The target was the mRNA interferase HigB.

Target sequence: MRVISKKALLDFIKRHPGARSALLTWYSLAQACLAYGYNDLKQTFAGVDYVPPQYTVFDVGGNRFRIVAAIHYNRQSIFVRHVMTHAEYDLWTRKNLNS

Starting nanobody, numbered sequentially along the chain: QVQLVESGGGLVQAGGSLRLSCAASGFTLSSGNTYWYRQAPGKEREWVAAIRGRRGTTRYADSVKGRFTISRDNAKNTVYLQMNSLKPEDTAVYYCNVETFDSRGTQTIYWGQGTQVTVSA

Backbone model:
Amino acid sequence: MRVISKKALLDFIKRHPGARSALLTWYSLAQACLAYGYNDLKQTFAGVDYVPPQYTVFDVGGNRFRIVAAIHYNRQSIFVRHVMTHAEYDLWTRKNLNS
Amino acid sequence: QVQLVESGGGLVQAGGSLRLSCAASGFTLSSGNTYWYRQAPGKEREWVAAIRGRRGTTRYADSVKGRFTISRDNAKNTVYLQMNSLKPEDTAVYYCNVETFDSRGTQTIYWGQGTQVTVSA
């Protein structure tokens, strides 16, 4: 699938150099992945969750990092919305997903 | 209102058959993906069968190939799992899982409540 964009990952790596190996591995897996729905993603990504209404969230680097994505399966495109530490993600969910 | 309703579970002897139904209301199954999962007590939920896309391409877990058949009736907006030659190890709660897509390709996922299947020796 197309990952939009690698820049979001590289910017996070600048702030968190220890994330480099995990995020670039994720990037390679995401590019090689042919998924036509969330269930196909789970065959490639052990740590992936569907977060309604619009997010797919990837656990990366042994639960240390999160990638929040919007995926358009008809375009085979993964839009990276956020790249976070686990702690940043927990805060983000309280502000954005609690209703 | 949006719902998935599973039915057709029950108690059956080994070698018997059951047909599970997954009926959708409030959204259309015909262009989406439908999966059957099952979960036995103390085990993780496992994939069983899938029917995918407008063409209705089917896939099966190795443990059920040749015994189970997934099908879709688009007019009734319902997916079926025909389970033949049932074994005690098929005992589980069976869940319907549906992936729908809007015009942008954004996915929405629905789960049913589950239906119990018990296969006695």

All structures and binding outcomes were computed, and none was measured by experiment.

## Design 1

Once phenylalanine 101 in CDR3 was changed to tyrosine, the binder was predicted to grip the target more loosely than the starting design, the first incumbent. Phe101 had rested against target Tyr73. The variant could not be placed reliably, so the cost of the added hydroxyl went unexplained.

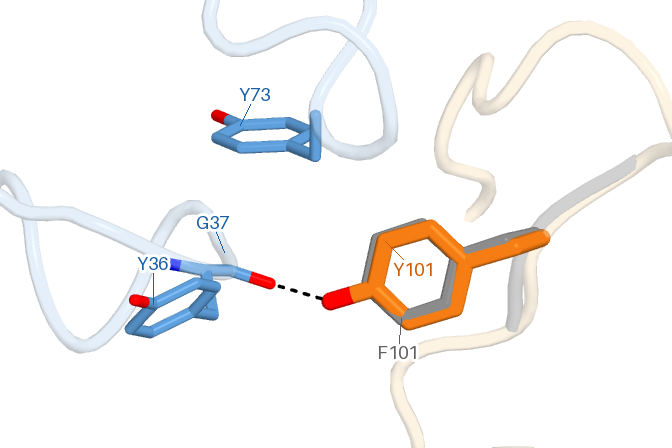
Phenylalanine 101 (old side chain, gray) to tyrosine (new, orange), with target Tyr36, Gly37 and Tyr73 (blue). The close-ups each come from a single predicted structure, whose polar contacts are dashed; the description keeps to bonds found in a majority of the models.

## Design 2

Compared with the incumbent, the binder carrying tyrosine 35 to asparagine in CDR1 showed essentially no change in predicted affinity. Tyr35 had lain against target Asn39. A small polar side chain might suit that amide equally well, but the new pose was uncertain. The incumbent was retained.

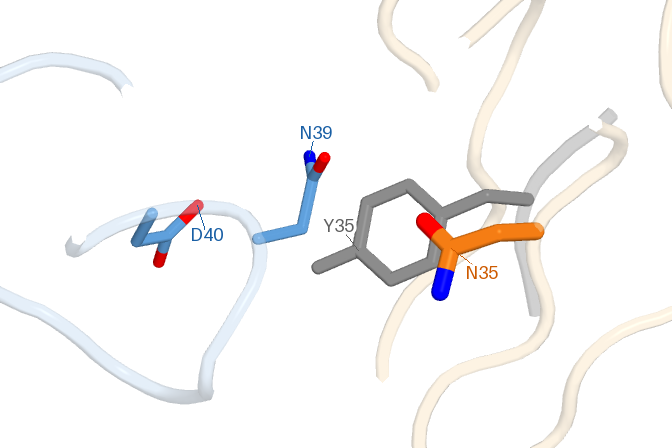
Tyrosine 35 to asparagine, with target Asn39 and Asp40.

## Design 3

With glutamate 99 to isoleucine and phenylalanine 101 to tyrosine in CDR3, the modelled complex seemed more loosely bound. Glu99 had hydrogen-bonded to the backbone of target Tyr38 and Asn39 and to the Asn39 side chain, which isoleucine's side chain cannot do. However, no dependable pose emerged, and Tyr101 alone had already been unfavorable, so isoleucine's share was unknown.

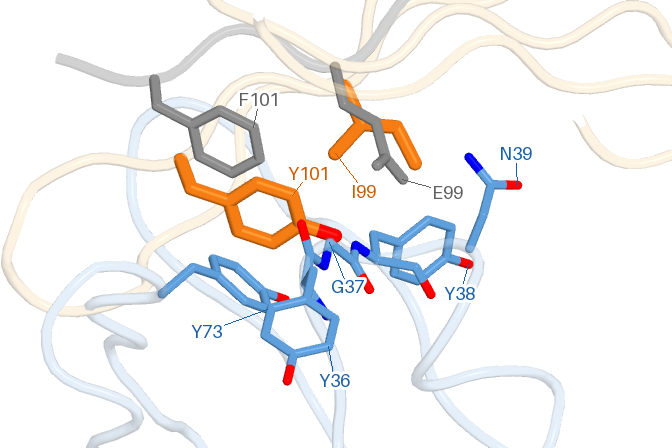
Glutamate 99 to isoleucine and phenylalanine 101 to tyrosine, overlaid on the earlier pose, with target Tyr38, Asn39 and Tyr73.

## Design 4

As a result of changing glycine 105 to tryptophan in CDR3, predicted affinity was lost. Gly105 had shared a backbone-to-backbone hydrogen bond with target Tyr73. A bulky residue may have hindered that close approach, although the variant's placement was unresolved.

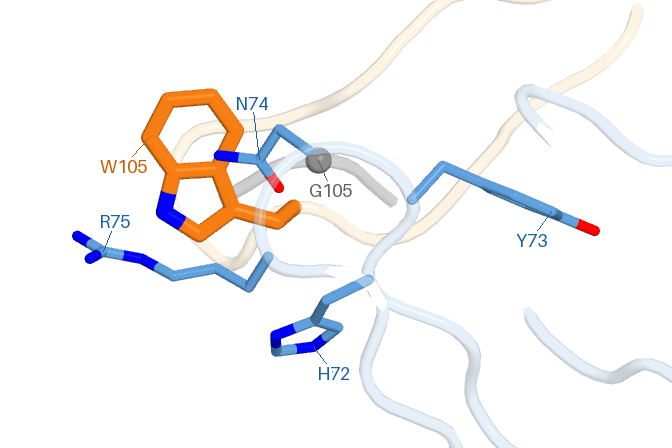
Glycine 105 to tryptophan, with target His72, Tyr73 and Asn74.

## Design 5

Once tyrosine 35 was changed to isoleucine, the binder was expected to hold the target more loosely than the incumbent. Its new contacts could not be established. Since asparagine had been tolerated, a branched aliphatic group was perhaps a poorer neighbor for target Asn39 than a ring or an amide.

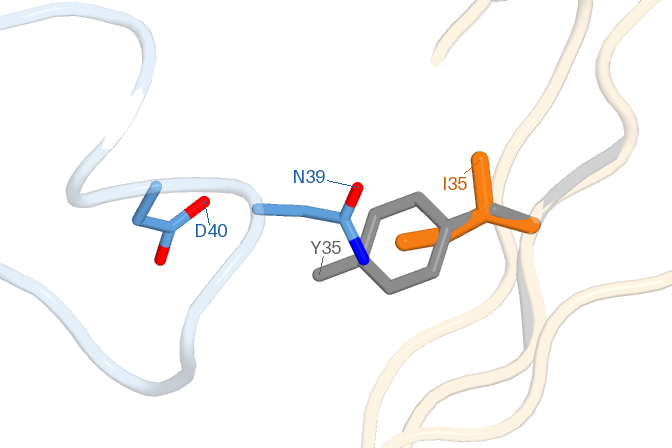
Tyrosine 35 to isoleucine, overlaid on the earlier pose, with target Asn39 and Asp40.

## Design 6

Relative to the incumbent, the binder carrying arginine 52 to tryptophan in CDR2 showed a loss of predicted affinity. Arg52 had formed a salt bridge with target Asp40. A neutral indole cannot supply that charge pairing, a plausible cause, though the variant lacked a trustworthy pose.

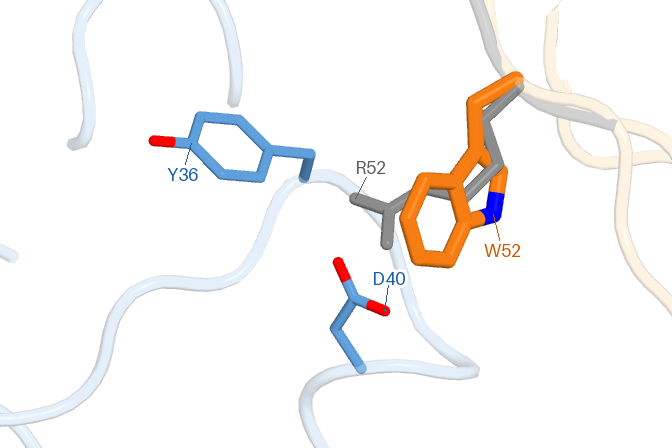
Arginine 52 to tryptophan, overlaid on the earlier pose, with target Tyr36 and Asp40.

## Design 7

With tyrosine 35 to tryptophan in CDR1 and threonine 57 to glutamate in CDR2, the modelled complex seemed far more tightly bound. Trp35 lay against target Asn39 as tyrosine had, presumably covering the amide with a broader ring, and binder Arg59 gained a salt bridge to target Asp40. Position 57 made no consistent target contact before or after. Both changes were carried forward.

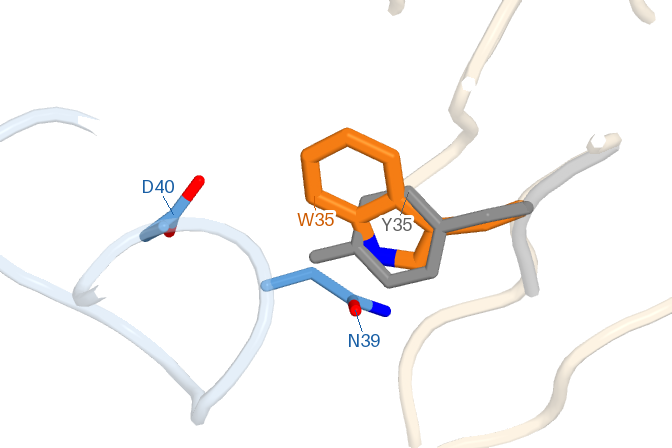
Tyrosine 35 to tryptophan, with target Asn39 and Asp40.

## Design 8

As a result of arginine 104 to leucine and glutamine 107 to arginine in CDR3, much predicted affinity was lost. Arg104 had only grazed target His72 and Asn74, whereas Gln107 had nestled against target Gly37 and Tyr73 and hydrogen-bonded to the Tyr38 backbone. A long, charged residue may have fitted poorly there, but the pose was uncertain and neither change was tested alone.

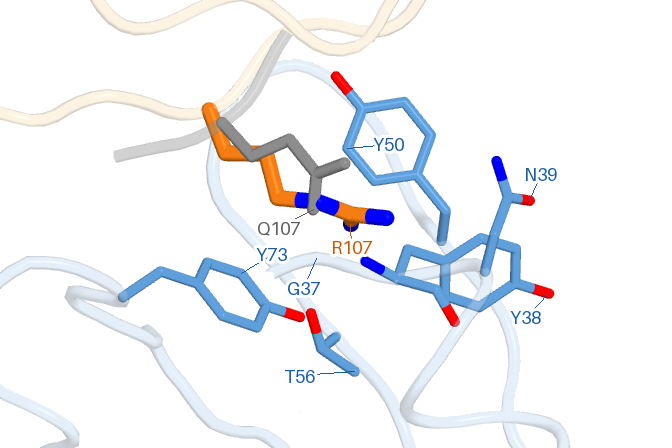
Glutamine 107 to arginine, overlaid on the earlier pose, with target Gly37, Tyr38, Tyr50 and Tyr73.

## Design 9

Once asparagine 33 in CDR1 was changed to serine, the predicted grip was looser than the incumbent's. Asn33 had hydrogen-bonded to the backbone of target Tyr36. Serine, probably too short to reach, made no lasting contact, and a new contact between binder Phe101 and target Gly37 evidently did not compensate.

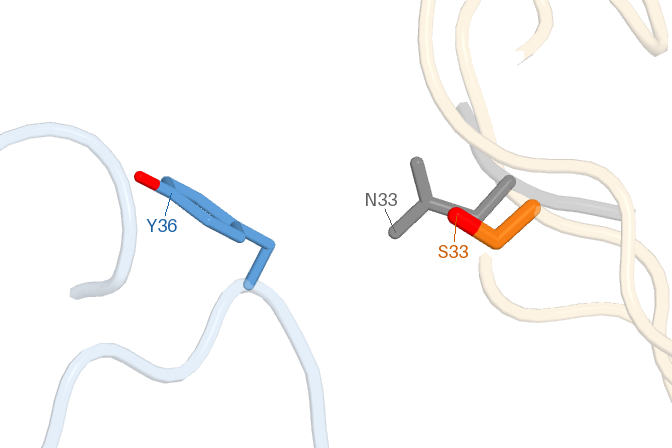
Asparagine 33 to serine, with target Tyr36.

## Design 10

Compared with the incumbent, the binder carrying threonine 106 to leucine in CDR3 showed a gain in predicted affinity. Threonine had merely brushed target Ile71 and His72. Leucine settled against target Gln54, Ala70 and His72, apparently filling unused space with its larger nonpolar side chain. New hydrogen bonds also joined binder Asp102 to target Gln54, and the binder's Arg104 backbone to target His72. This design became the incumbent.

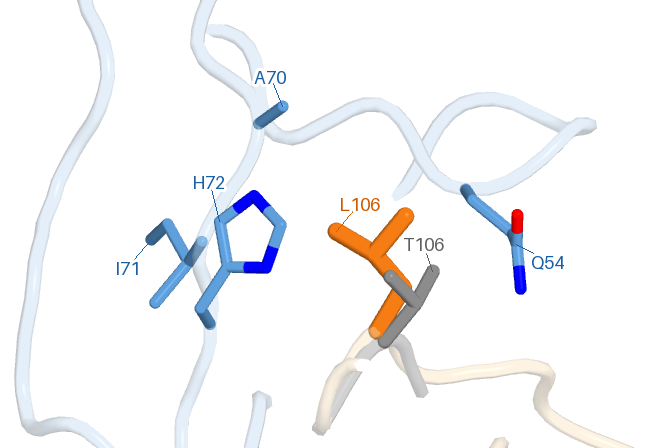
Threonine 106 to leucine, with target Gln54, Ala70, Ile71 and His72.

## Design 11

With serine 103 to arginine and leucine 106 to alanine in CDR3, the modelled complex seemed far more loosely bound. Position 103 kept its backbone hydrogen bond to target Asn74, but Ala106 scarcely reached the target, and binder Asp102 lost its bond to target Gln54. This suggested that removing leucine's bulk mattered, although the changes were not separated.

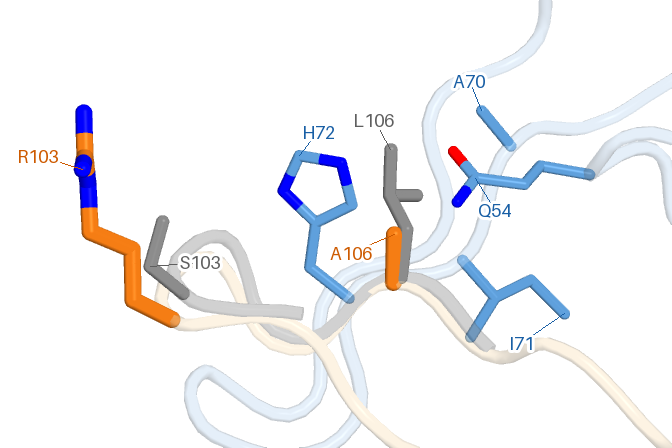
Leucine 106 to alanine and serine 103 to arginine, with target Gln54, Ala70, Ile71 and His72.

## Design 12

After arginine 104 was changed to aspartate, predicted affinity was neither appreciably gained nor lost. Both residues hydrogen-bonded to target His72 through their own backbone, which probably explained why reversing the charge mattered so little. The incumbent kept arginine.

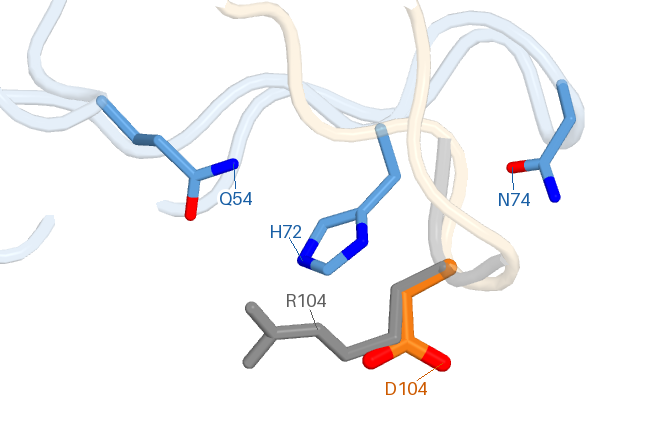
Arginine 104 to aspartate, with target Gln54, His72 and Asn74.

## Design 13

Once tryptophan 35 was returned to tyrosine, the binder was predicted to grip more loosely than the incumbent. Tyrosine still met target Asn39, but the salt bridge from binder Arg59 to target Asp40 disappeared. Because binder Glu57 remained, this isolated a contribution from tryptophan, perhaps partly through positioning Arg59.

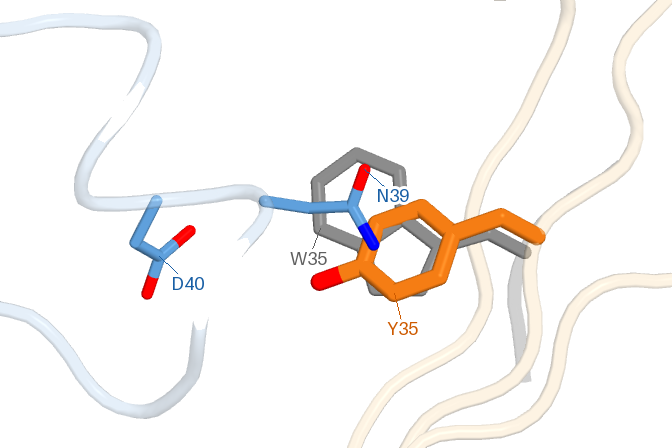
Tryptophan 35 to tyrosine, with target Asn39 and Asp40.

## Design 14

Against the incumbent, the binder carrying aspartate 102 to arginine in CDR3 showed a large loss of predicted affinity. A hydrogen bond to target Gln54 gave way to one with the backbone of target Pro53, and binder Ser103 lost its backbone bond to target Asn74. The longer, oppositely charged residue may have shifted the loop.

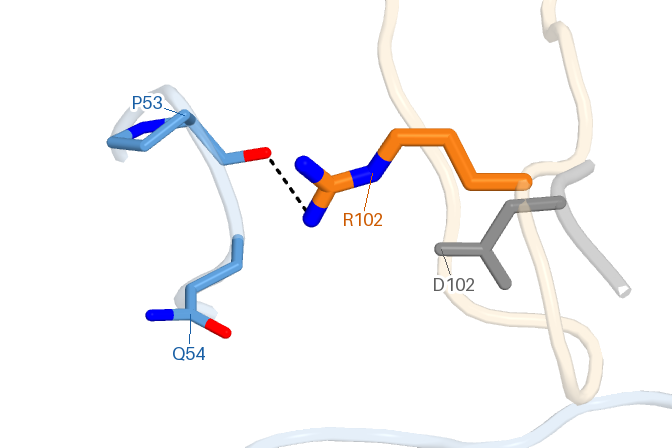
Aspartate 102 to arginine, with target Pro53 and Gln54.

## Design 15

With tryptophan 35 to tyrosine and arginine 104 to aspartate, the modelled complex seemed more loosely bound. The Asp104 backbone bonded to target Asn74 as well as His72, and Tyr35 still touched target Asn39, but binder Arg59 again lost its salt bridge. The single changes in designs 12 and 13 pointed to position 35 as the cause.

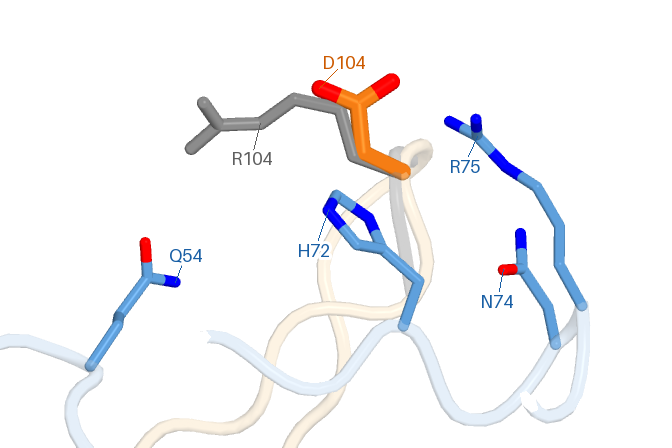
Arginine 104 to aspartate, with target Gln54, His72 and Asn74.

## Design 16

As a result of phenylalanine 101 to tryptophan and arginine 104 to serine, predicted affinity fell. Trp101 stayed against target Tyr73, reached Tyr36 and hydrogen-bonded to its backbone, while binder Asn33 lost its own bond there. Ser104 kept the backbone bond to target His72 and added one to Asn74. Since position 104 had tolerated aspartate, the larger ring at 101 was the likelier cause.

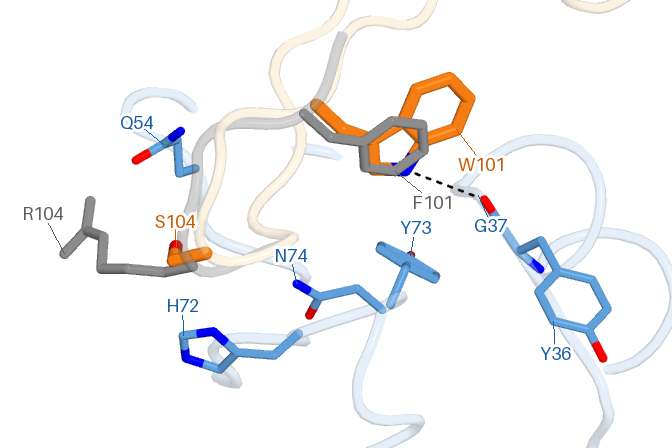
Phenylalanine 101 to tryptophan and arginine 104 to serine, with target Tyr36, His72, Tyr73 and Asn74.

## Design 17

Once tryptophan 35 was changed to lysine, the binder was expected to grip far more loosely than the incumbent. No reliable arrangement was found. A flexible, positively charged chain was presumably a poor substitute for the flat ring against target Asn39.

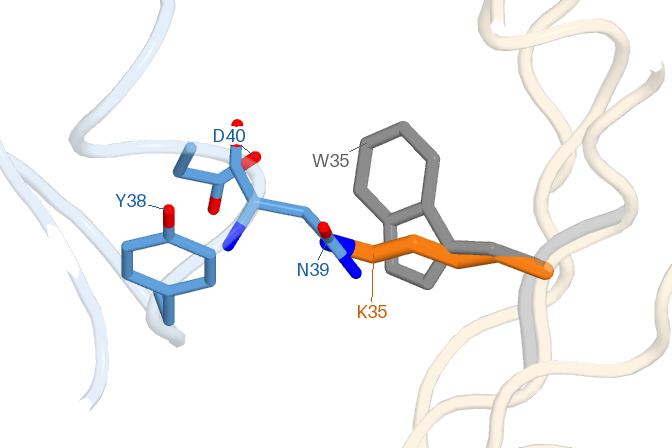
Tryptophan 35 to lysine, overlaid on the earlier pose, with target Tyr38, Asn39 and Asp40.

## Design 18

Compared with the incumbent, the binder carrying asparagine 33 to tyrosine and glutamine 107 to valine showed a gain in predicted affinity. Tyr33 gave up the bond to the target Tyr36 backbone but spread across Tyr36, Gly37 and Asp40. It hydrogen-bonded to Asp40, which lost its salt bridge with binder Arg52. Val107 lacked glutamine's contacts with target Gly37 and Tyr38, but lay against Tyr50 and Tyr73 and kept its backbone bond to Tyr50. Better packing at either position may have outweighed the losses. Both changes were carried forward.

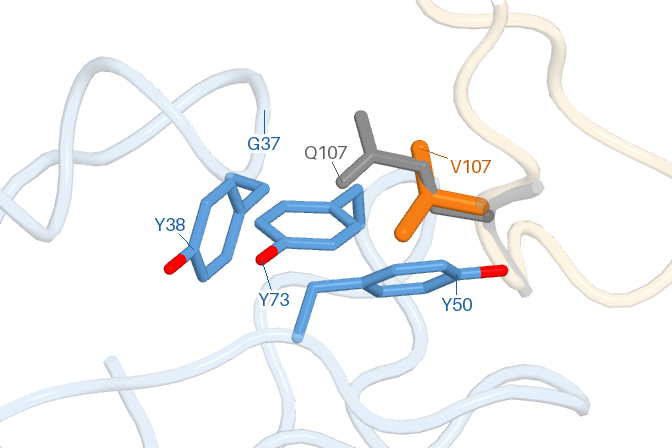
Glutamine 107 to valine, with target Gly37, Tyr38, Tyr50 and Tyr73.

## Design 19

With arginine 52 to phenylalanine, the modelled complex seemed far more loosely bound. Arg52 had leaned on target Tyr36, whereas phenylalanine found no stable partner, and binder Tyr33 lost its packing and hydrogen bond with target Asp40. Arginine thus appeared to matter even without its salt bridge, possibly by supporting Tyr33.

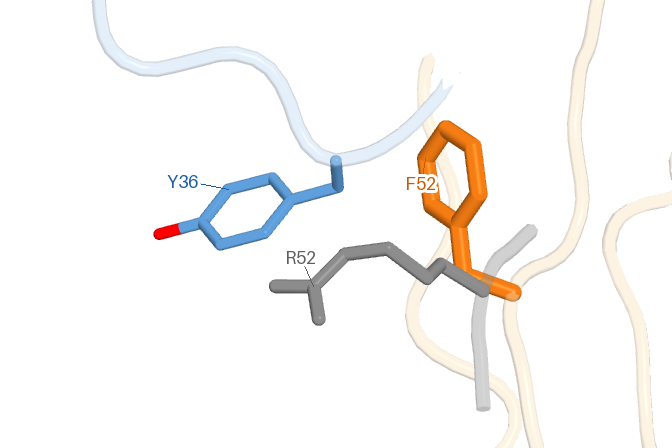
Arginine 52 to phenylalanine, with target Tyr36.

## What the predictions favored

Design 18 was the best overall, with far stronger predicted binding than the start and a confidently modelled interface. It had acquired Tyr33, Trp35, Glu57, Leu106 and Val107.

Final sequence: QVQLVESGGGLVQAGGSLRLSCAASGFTLSSGYTWWYRQAPGKEREWVAAIRGRRGETRYADSVKGRFTISRDNAKNTVYLQMNSLKPEDTAVYYCNVETFDSRGLVTIYWGQGTQVTVSA

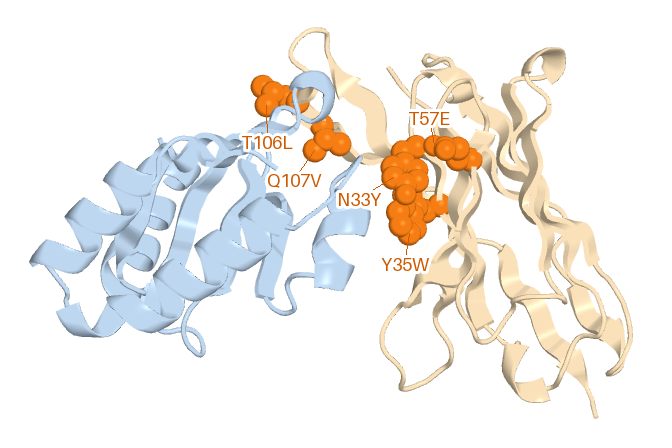
The final complex, with the target pale blue, the binder pale orange and side chains that differ from the start as orange spheres.

Around target Asn39, the predictions favored a broad ring, binder Trp35, alongside hydrogen bonds from binder Tyr37, Asn97 and Glu99. Target Asp40 took a hydrogen bond from binder Tyr33 and a salt bridge from Arg59, while binder Arg52 met target Tyr36.

Along CDR3, they favored the nonpolar Phe101, Val107 and Ile109 against target Tyr38, Tyr50 and Tyr73, and a leucine-sized residue at 106 beside target Ala70. Binder Asp102 bonded to target Gln54, and the backbone of binder residues 103 to 105 engaged target His72 to Asn74. Binder Tyr33 and Val107 were supported only as a pair, and no separate benefit was established for Glu57.

The predictions disfavored serine at binder position 33, isoleucine or lysine at 35, aromatics at 52, rings larger than phenylalanine at 101, arginine at 102 and tryptophan at 105. Isoleucine at 99, alanine at 106 and arginine at 107 were also suspect, though each was tested only alongside another change.